# A minibinder against an AsnC family protein

The starting design is an 87-residue minibinder that lays its strand 4 alongside a strand of an AsnC family protein from Rhodobacterales, with two helices flanking the pairing. All structures and binding outcomes here are computed, not measured.

Target sequence, possibly a single domain: MRATFVQLRCKPGQTYKVAEQIMLKELHSELYSTSGDWDLLIKLYIPEDQDIGKFINEMLVDVAGVERSLTTLTFKAF

Starting design: MKLSELSESDIEEIENMARRVAEKWAEQRGLSPNLSFNFHPVEESEDYLLFEFSVRTPEGRDLRILFEVTSKENLQAVLAAAERFAQ

Backbone model:
């Protein structure tokens, strides 16, 4: 299980509608409304046998109101 | 950890691995090959170095890859983890 973070910038006035669409997909672990340069923060736990990029595509397919996204991947060895 | 503890070859190895990860990620996302990259150290502390490889796409579906390195020996374990993603 890998933790991956996705931040979304939404079209003006669309943040709640975007969040609602993501909640209906039920693919996220956590979803937060944020202020500043990004509007939503999504935490994903993705099984290690799944492609991270394809998982994110499934989560965002047909979600209207997203202007930009940023995926963060971290590599470290404890 | 000091940046000077890594050779130019070590740093190049990190950048090359980040590029492989970015290319695999773009493939998984179905993104065009027209990608813009930027690689640089972003933090140097007593305990670690942090490197960032930024990927901007024309579609606005960007990626940030962070490598946290605590020693020259630890670097090989970090690269191995990244390689598993890129395969």
């Amino acid at each position: 299980m890998r933790a991956t973070f996705v931040q979304l910038r939404c079209k003006p006035g669309q943040t709640y509608k975007v969040a609602e669409q993501i909640m209906l997909k039920e693919l996220h672990s956590e979803l937060y409304s944020t202020s500043g340069d990004w509007d939503l923060l999504i935490k994903l736990y993705i099984p290690e046998d799944q492609d991270i990029g394809k998982f994110i595509n499934e989560m965002l397919v047909d979600v209207a109101g997203v202007e930009r996204s940023l995926t963060t991947l971290t590599f470290k060895a404890f | 950890m000091k940046l000077s503890e890594l050779s130019e070859s070590d740093i190049e190895e990190i950048e090359n691995m980040a590029r492989r990860v970015a290319e695999k990620w773009a493939e998984q996302r179905g993104l065009s090959p027209n990608l813009s990259f930027n690689f640089h150290p972003v933090e140097e502390s007593e305990d670690y170095l942090l490197f960032e490889f930024s990927v901007r796409t024309p579609e606005g579906r960007d990626l940030r890859i962070l490598f946290e390195v605590t020693s020259k020996e630890n670097l090989q374990a970090v690269l191995a983890a990244a390689e598993r993603f890129a395969q």

Binder residues 60 to 68 make backbone hydrogen bonds along the target from S69 to F75. Binder V21, I65, F67, V78, A82 and F85 surround target F75, while Q28 and R29 of helix 1 meet the target helix running from I52 to N57. The starting design is the first running best.

## Strand 4 and the end of helix 1

Trial 1. With R64L and A81I, the complex is predicted to be far more loosely bound. Binder R64 normally lies against target L70 and hydrogen-bonds to T72, while A81 only grazes target F75. Leucine cannot make that side-chain bond, and isoleucine adds bulk, but the variant has no reliable pose to show which matters.

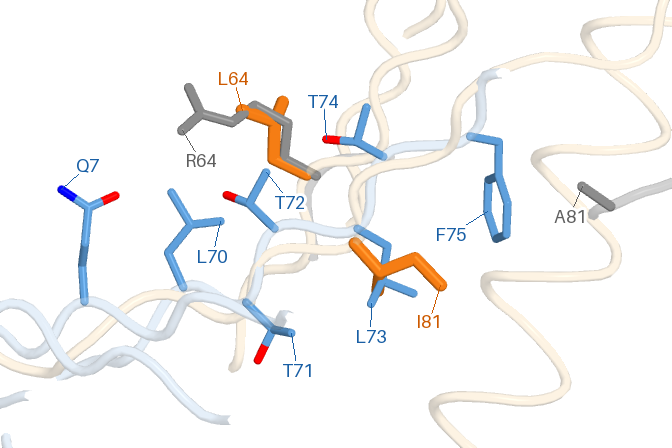
R64L and A81I overlaid on the earlier pose near target L70, T72 and F75, with old side chains gray, new ones orange and target residues blue. The close-ups each come from a single predicted structure, whose polar contacts are dashed; some don't hold up in repeat predictions, and the text doesn't count them.

Trial 2. R29N with V78I yields a binder expected to grip less firmly than the running best. Binder R29 reaches target G53 and I56 and hydrogen-bonds to N57, whereas the shorter asparagine touches only G53. Binder I78 keeps valine's contacts with target F75 and K76, so the visible loss lies in helix 1.

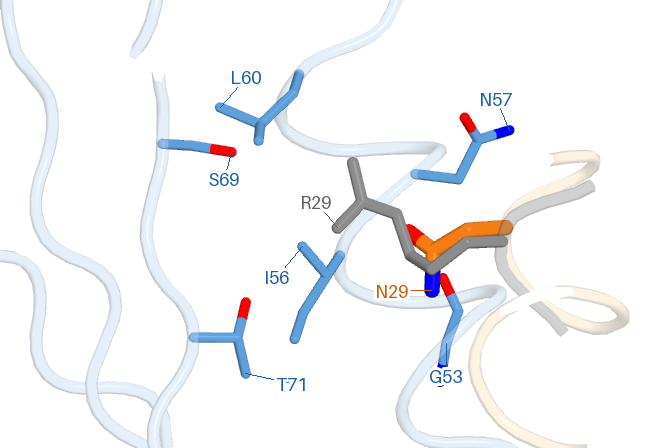
R29N beside target G53, I56 and N57.

Trial 3. In the predictions, G60Y with A77Y appears to compromise binding severely. Binder G60 makes a backbone bond to target S69, and binder A77 barely reaches the target's own A77. Two large rings in place of tiny residues might crowd the interface, though no dependable pose emerges to confirm it.

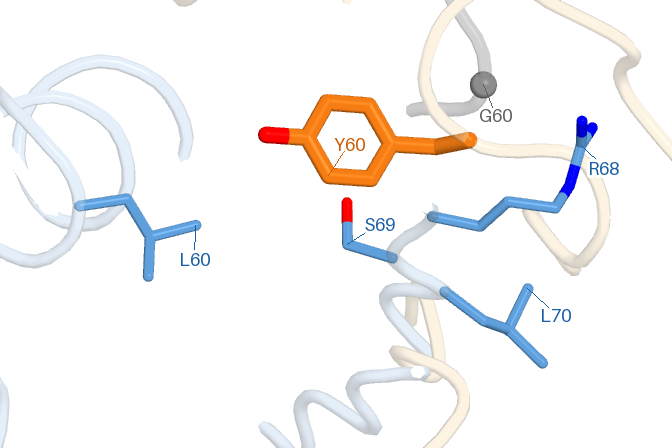
G60Y overlaid on the earlier pose near target R68, S69 and L70.

Trial 4. Predicted binding for R29W with F67H is likely worse than that of the running best. Binder W29 covers target G53, I56 and N57 but gives up the hydrogen bonds to N57. Binder H67 still meets target F75, although a polar ring probably suits that greasy neighbor less than phenylalanine does.

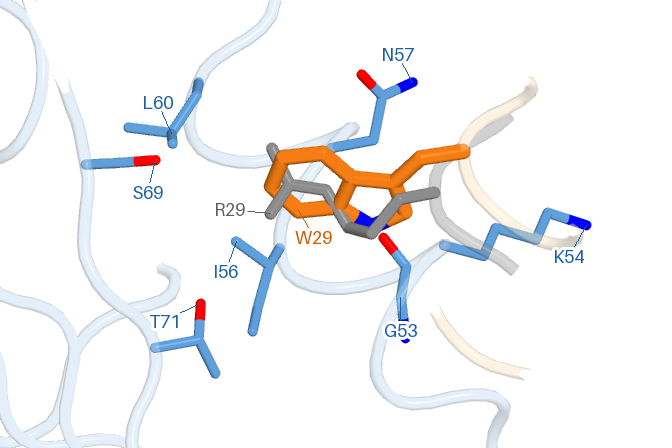
R29W beside target G53, I56 and N57.

Trial 5. Next come Q28K and R29H, and predicted binding worsens. Binder K28 gains a salt bridge to target D51 but loses glutamine's hydrogen bonds to the backbone of I52 and G53. Binder H29 bonds to the G53 backbone instead of N57. The new charge pair apparently does not repay what is lost.

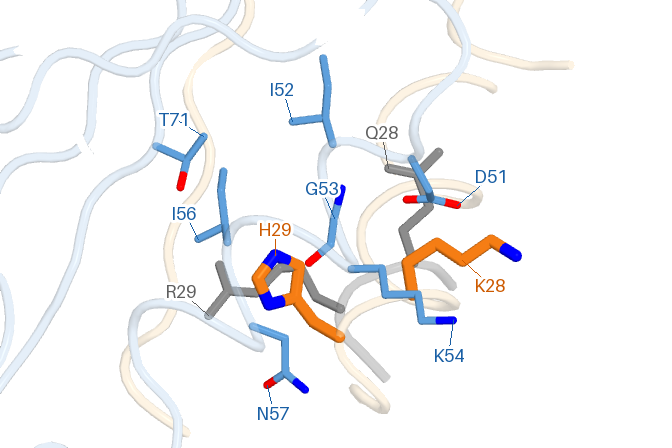
Q28K and R29H beside target D51, I52, G53 and N57.

Trial 6. Against the running best, the variant with R29P and G60M roughly ties on predicted affinity and is not kept. Binder P29 touches only target N57, while M60 keeps the backbone bond to target S69 and adds packing on R68. Binder K24 also pairs with target D51, and binder R61 bonds to N57, so gains may offset losses. Glycine is evidently not essential at position 60.

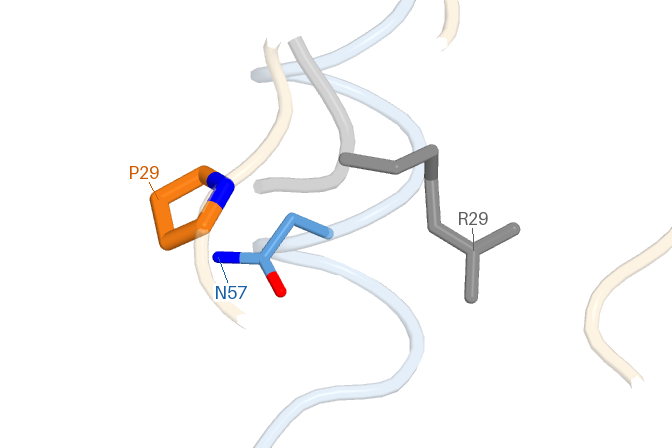
R29P near target N57, with the old binder overlaid on the new pose.

## The paired strands and the patch around target F75

Trial 7. With L63Y and E68D, the modelled complex seems much more loosely bound. Binder L63 normally rests on target T71 and L73, and E68 pairs with the F75 backbone and leans on K76. Tyrosine may be too large, or aspartate too short, but the variant's placement is too uncertain to tell.

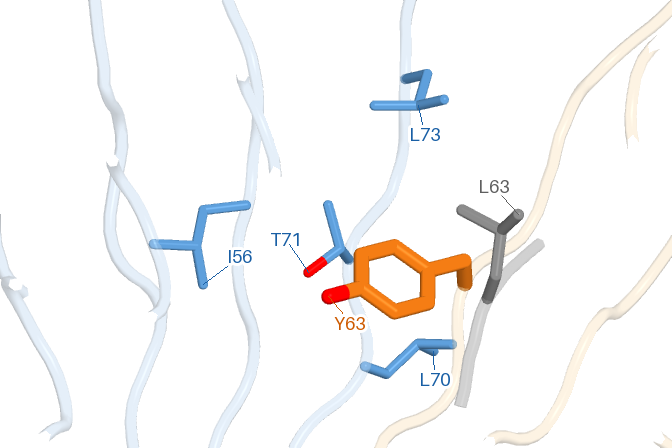
L63Y near target I56, T71 and L73.

Trial 8. V21L with F85M yields a binder predicted to hold the target less firmly. Binder L21 still touches target F75. Binder M85 retains target I52 and F75 and picks up R2, but loses phenylalanine's contact with L73. A flexible chain may fill this hydrophobic patch less well than a ring, though the larger residue at 21 could also contribute.

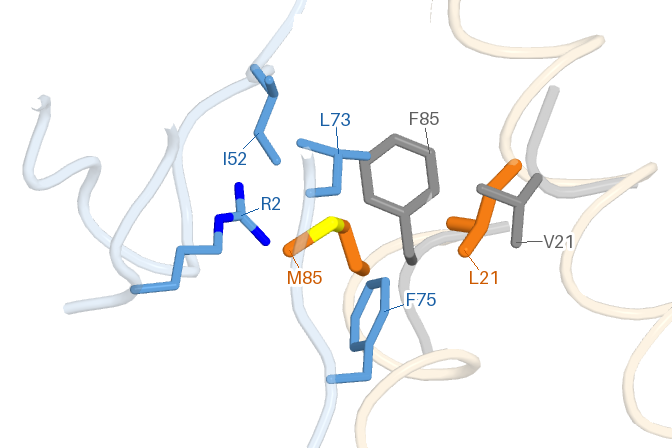
V21L and F85M beside target R2, I52, L73 and F75.

Trial 9. Q28K with L66E appears to compromise predicted binding heavily. Binder K28 again trades its hydrogen bonds for a salt bridge to target D51. Binder E66 preserves the strand pairing and touches target T74, but loses leucine's packing on T72. A carboxylate is plausibly a poor cover for these threonines, and binder R29 also loses its bonds to target N57.

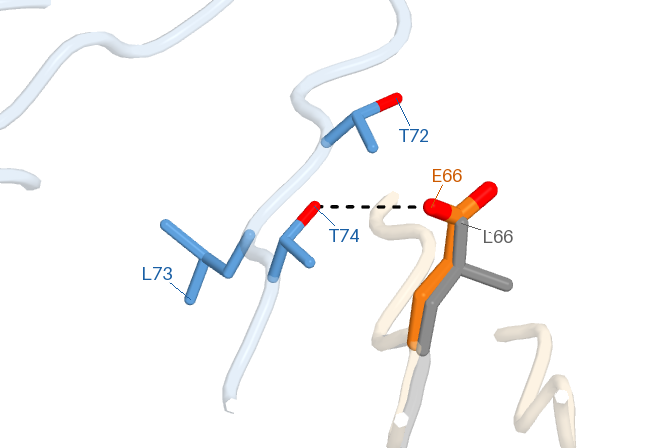
L66E beside target T72, L73 and T74.

Trial 10. Computed binding for R64K with A82Y is likely far worse than that of the running best, and no trustworthy pose is found. Lysine keeps the charge of binder R64 but lacks its broad hydrogen-bonding tip, which meets target T72. Binder A82 sits directly against target F75, where tyrosine may not fit. Either swap could be responsible.

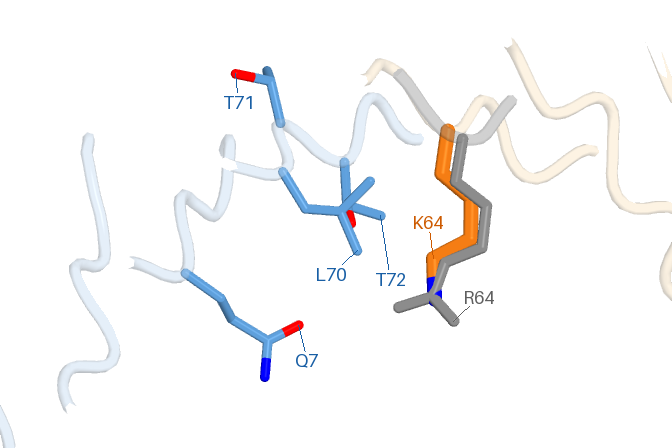
R64K near target Q7, L70 and T72.

Trial 11. The swaps are F67Y and V78A, and predicted binding worsens sharply. Binder Y67 remains on target F75 but brings a hydroxyl into hydrophobic surroundings. Binder A78 only brushes target F75 and K76, where valine fits snugly, and binder E68 loses its packing on K76. Together these suggest a looser enclosure around F75.

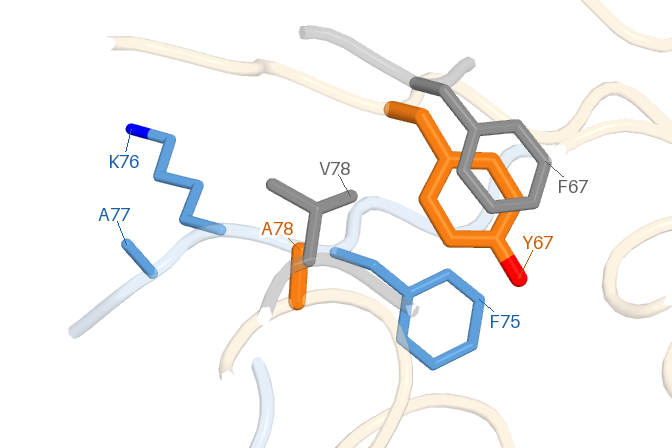
F67Y and V78A beside target F75, K76 and A77.

## Positions away from the interface

Trial 12. Against the running best, the variant with E52Q and A86V wins on predicted affinity, and both swaps are carried forward. Neither binder position touches the target steadily, before or after. Binder R64 gains packing on target T72, but it also does so in trial 11, so the contacts do not explain the gain.

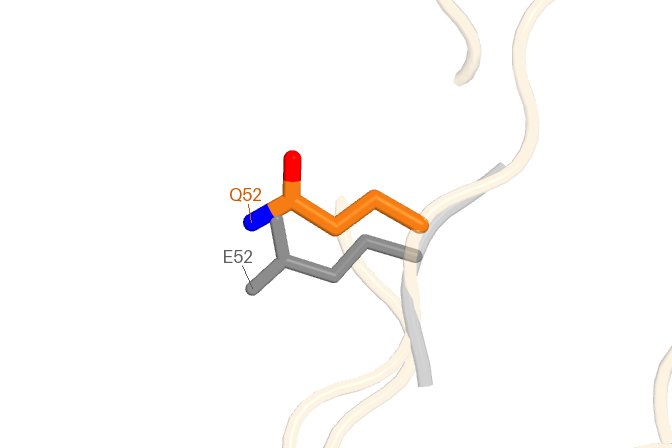
E52Q, with no target residue close enough to draw.

Trial 13. With L31S and P41L, the complex is predicted to be more loosely bound. Both positions lie in binder loops and make no lasting target contact with either old or new residues. Yet binder W25 leaves target T71, and binder R29 loses its packing on target I56 and a hydrogen bond to N57. The loops may help position helix 1.

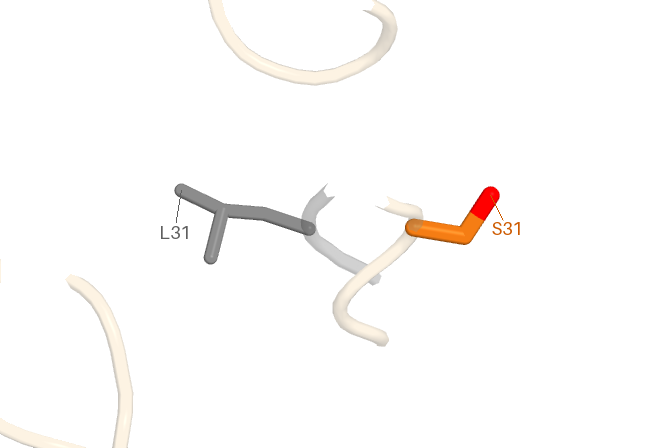
L31S, with the old binder overlaid on the new pose and no target residue close enough to draw.

## The flanking helices and strand 4

Trial 14. R29M with A81L yields a binder expected to grip more firmly, and it becomes the running best. Binder M29 lies across target G53, I56 and N57 without arginine's hydrogen bonds. Binder L81 reaches target K76 and A77, where alanine merely grazes F75. Added nonpolar packing is a plausible cause, though neither swap is tested alone. The gain comes despite binder R56 approaching the like-charged target R68.

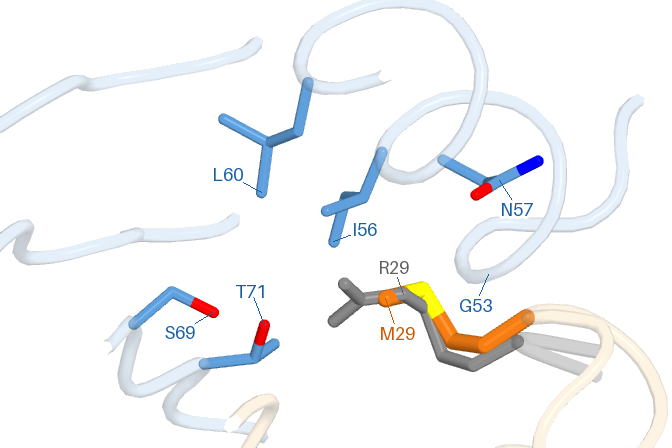
R29M beside target G53, I56 and N57.

Trial 15. In the predictions, M29L with F67H appears to compromise binding greatly. Binder L29 keeps target G53 and N57, adding a backbone bond to the latter, but misses I56. Binder H67 stays against target F75. This is the second losing variant with that histidine, which supports, without proving, a preference for a nonpolar ring.

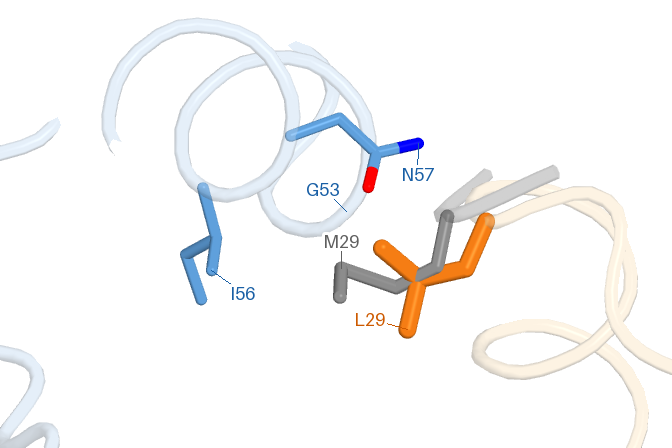
M29L beside target G53, I56 and N57.

Trial 16. Predicted binding for M29Q with L66Y is likely worse than that of the running best. Binder Q29 loses target I56, and binder Q28 loses its bond to the target I52 backbone. Binder Y66 keeps leucine's contacts with target T72 and T74, so the visible losses are in helix 1. Reaching I56 cannot be the whole story at position 29, however: the W29 and H29 variants reach it and lose, while the P29 variant misses it and ties.

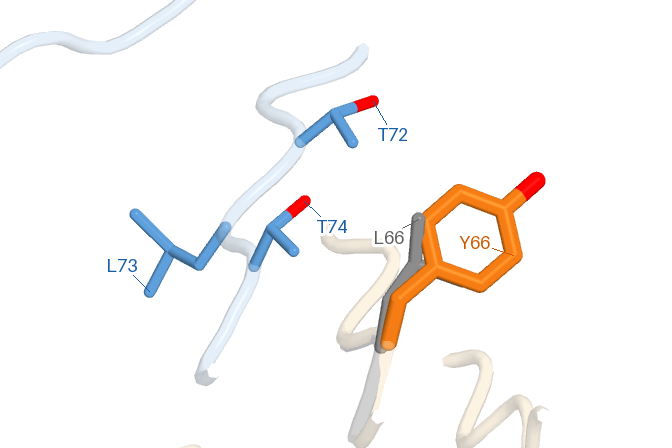
L66Y beside target T72, L73 and T74.

Trial 17. Here the swaps are R64F and L81F, and predicted binding worsens drastically, leaving no reliable pose. In the running best, binder R64 hydrogen-bonds to target Q7 and T72, which phenylalanine cannot do. A rigid ring at binder position 81 may also fit poorly against target K76 and A77. Every replacement of R64 fares badly, but each comes with a bulkier residue in helix 2.

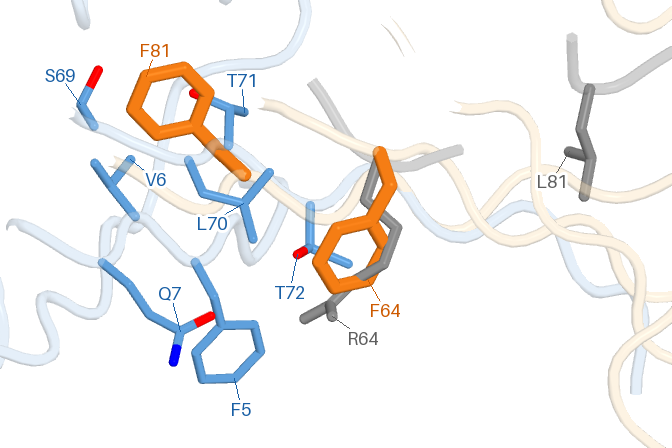
R64F and L81F overlaid on the earlier pose near target Q7, L70 and T72.

## What the target wants

The best design overall comes from trial 14. It carries R29M, E52Q, A81L and A86V, has a confidently modelled interface, and is predicted to bind better than the start.

Final design: MKLSELSESDIEEIENMARRVAEKWAEQMGLSPNLSFNFHPVEESEDYLLFQFSVRTPEGRDLRILFEVTSKENLQAVLALAERFVQ

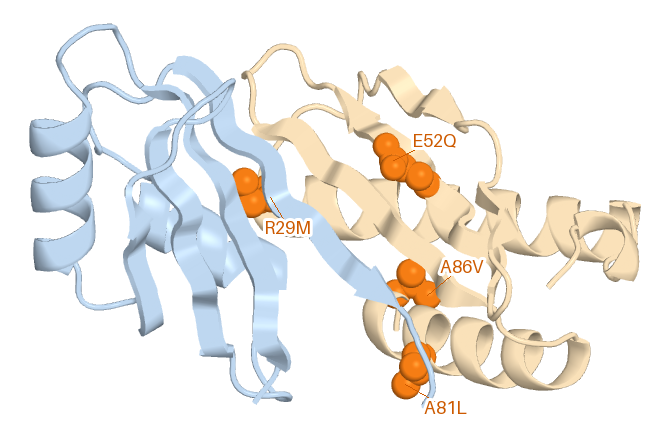
The final complex, with the target pale blue, the binder pale orange and the side chains that differ from the start as orange spheres.

Because the swaps come in pairs, preferences at single positions are inferences. The predictions favor a binder strand paired with target S69 to F75, with leucines at binder positions 63 and 66 and arginine at 64 to bond with target Q7 and T72. Binder D62 supplies a salt bridge to target R68, and binder R84 another to target E48, though neither is tested by a swap.

Around target F75, they favor a close-fitting hydrophobic enclosure of binder V21, I65, F67, V78, A82 and F85, with L81 extending onto target K76 and A77. Against the target helix, they favor glutamine at binder position 28 for backbone hydrogen bonds and flexible, nonpolar methionine at 29.

The predictions disfavor replacing binder R64, putting lysine at 28 or glutamate at 66, making the ring at 67 polar, shrinking 78, and adding large rings at 63, 77, 81 or 82. They also caution against treating positions away from the interface as free to change, since swaps there move predicted binding in both directions.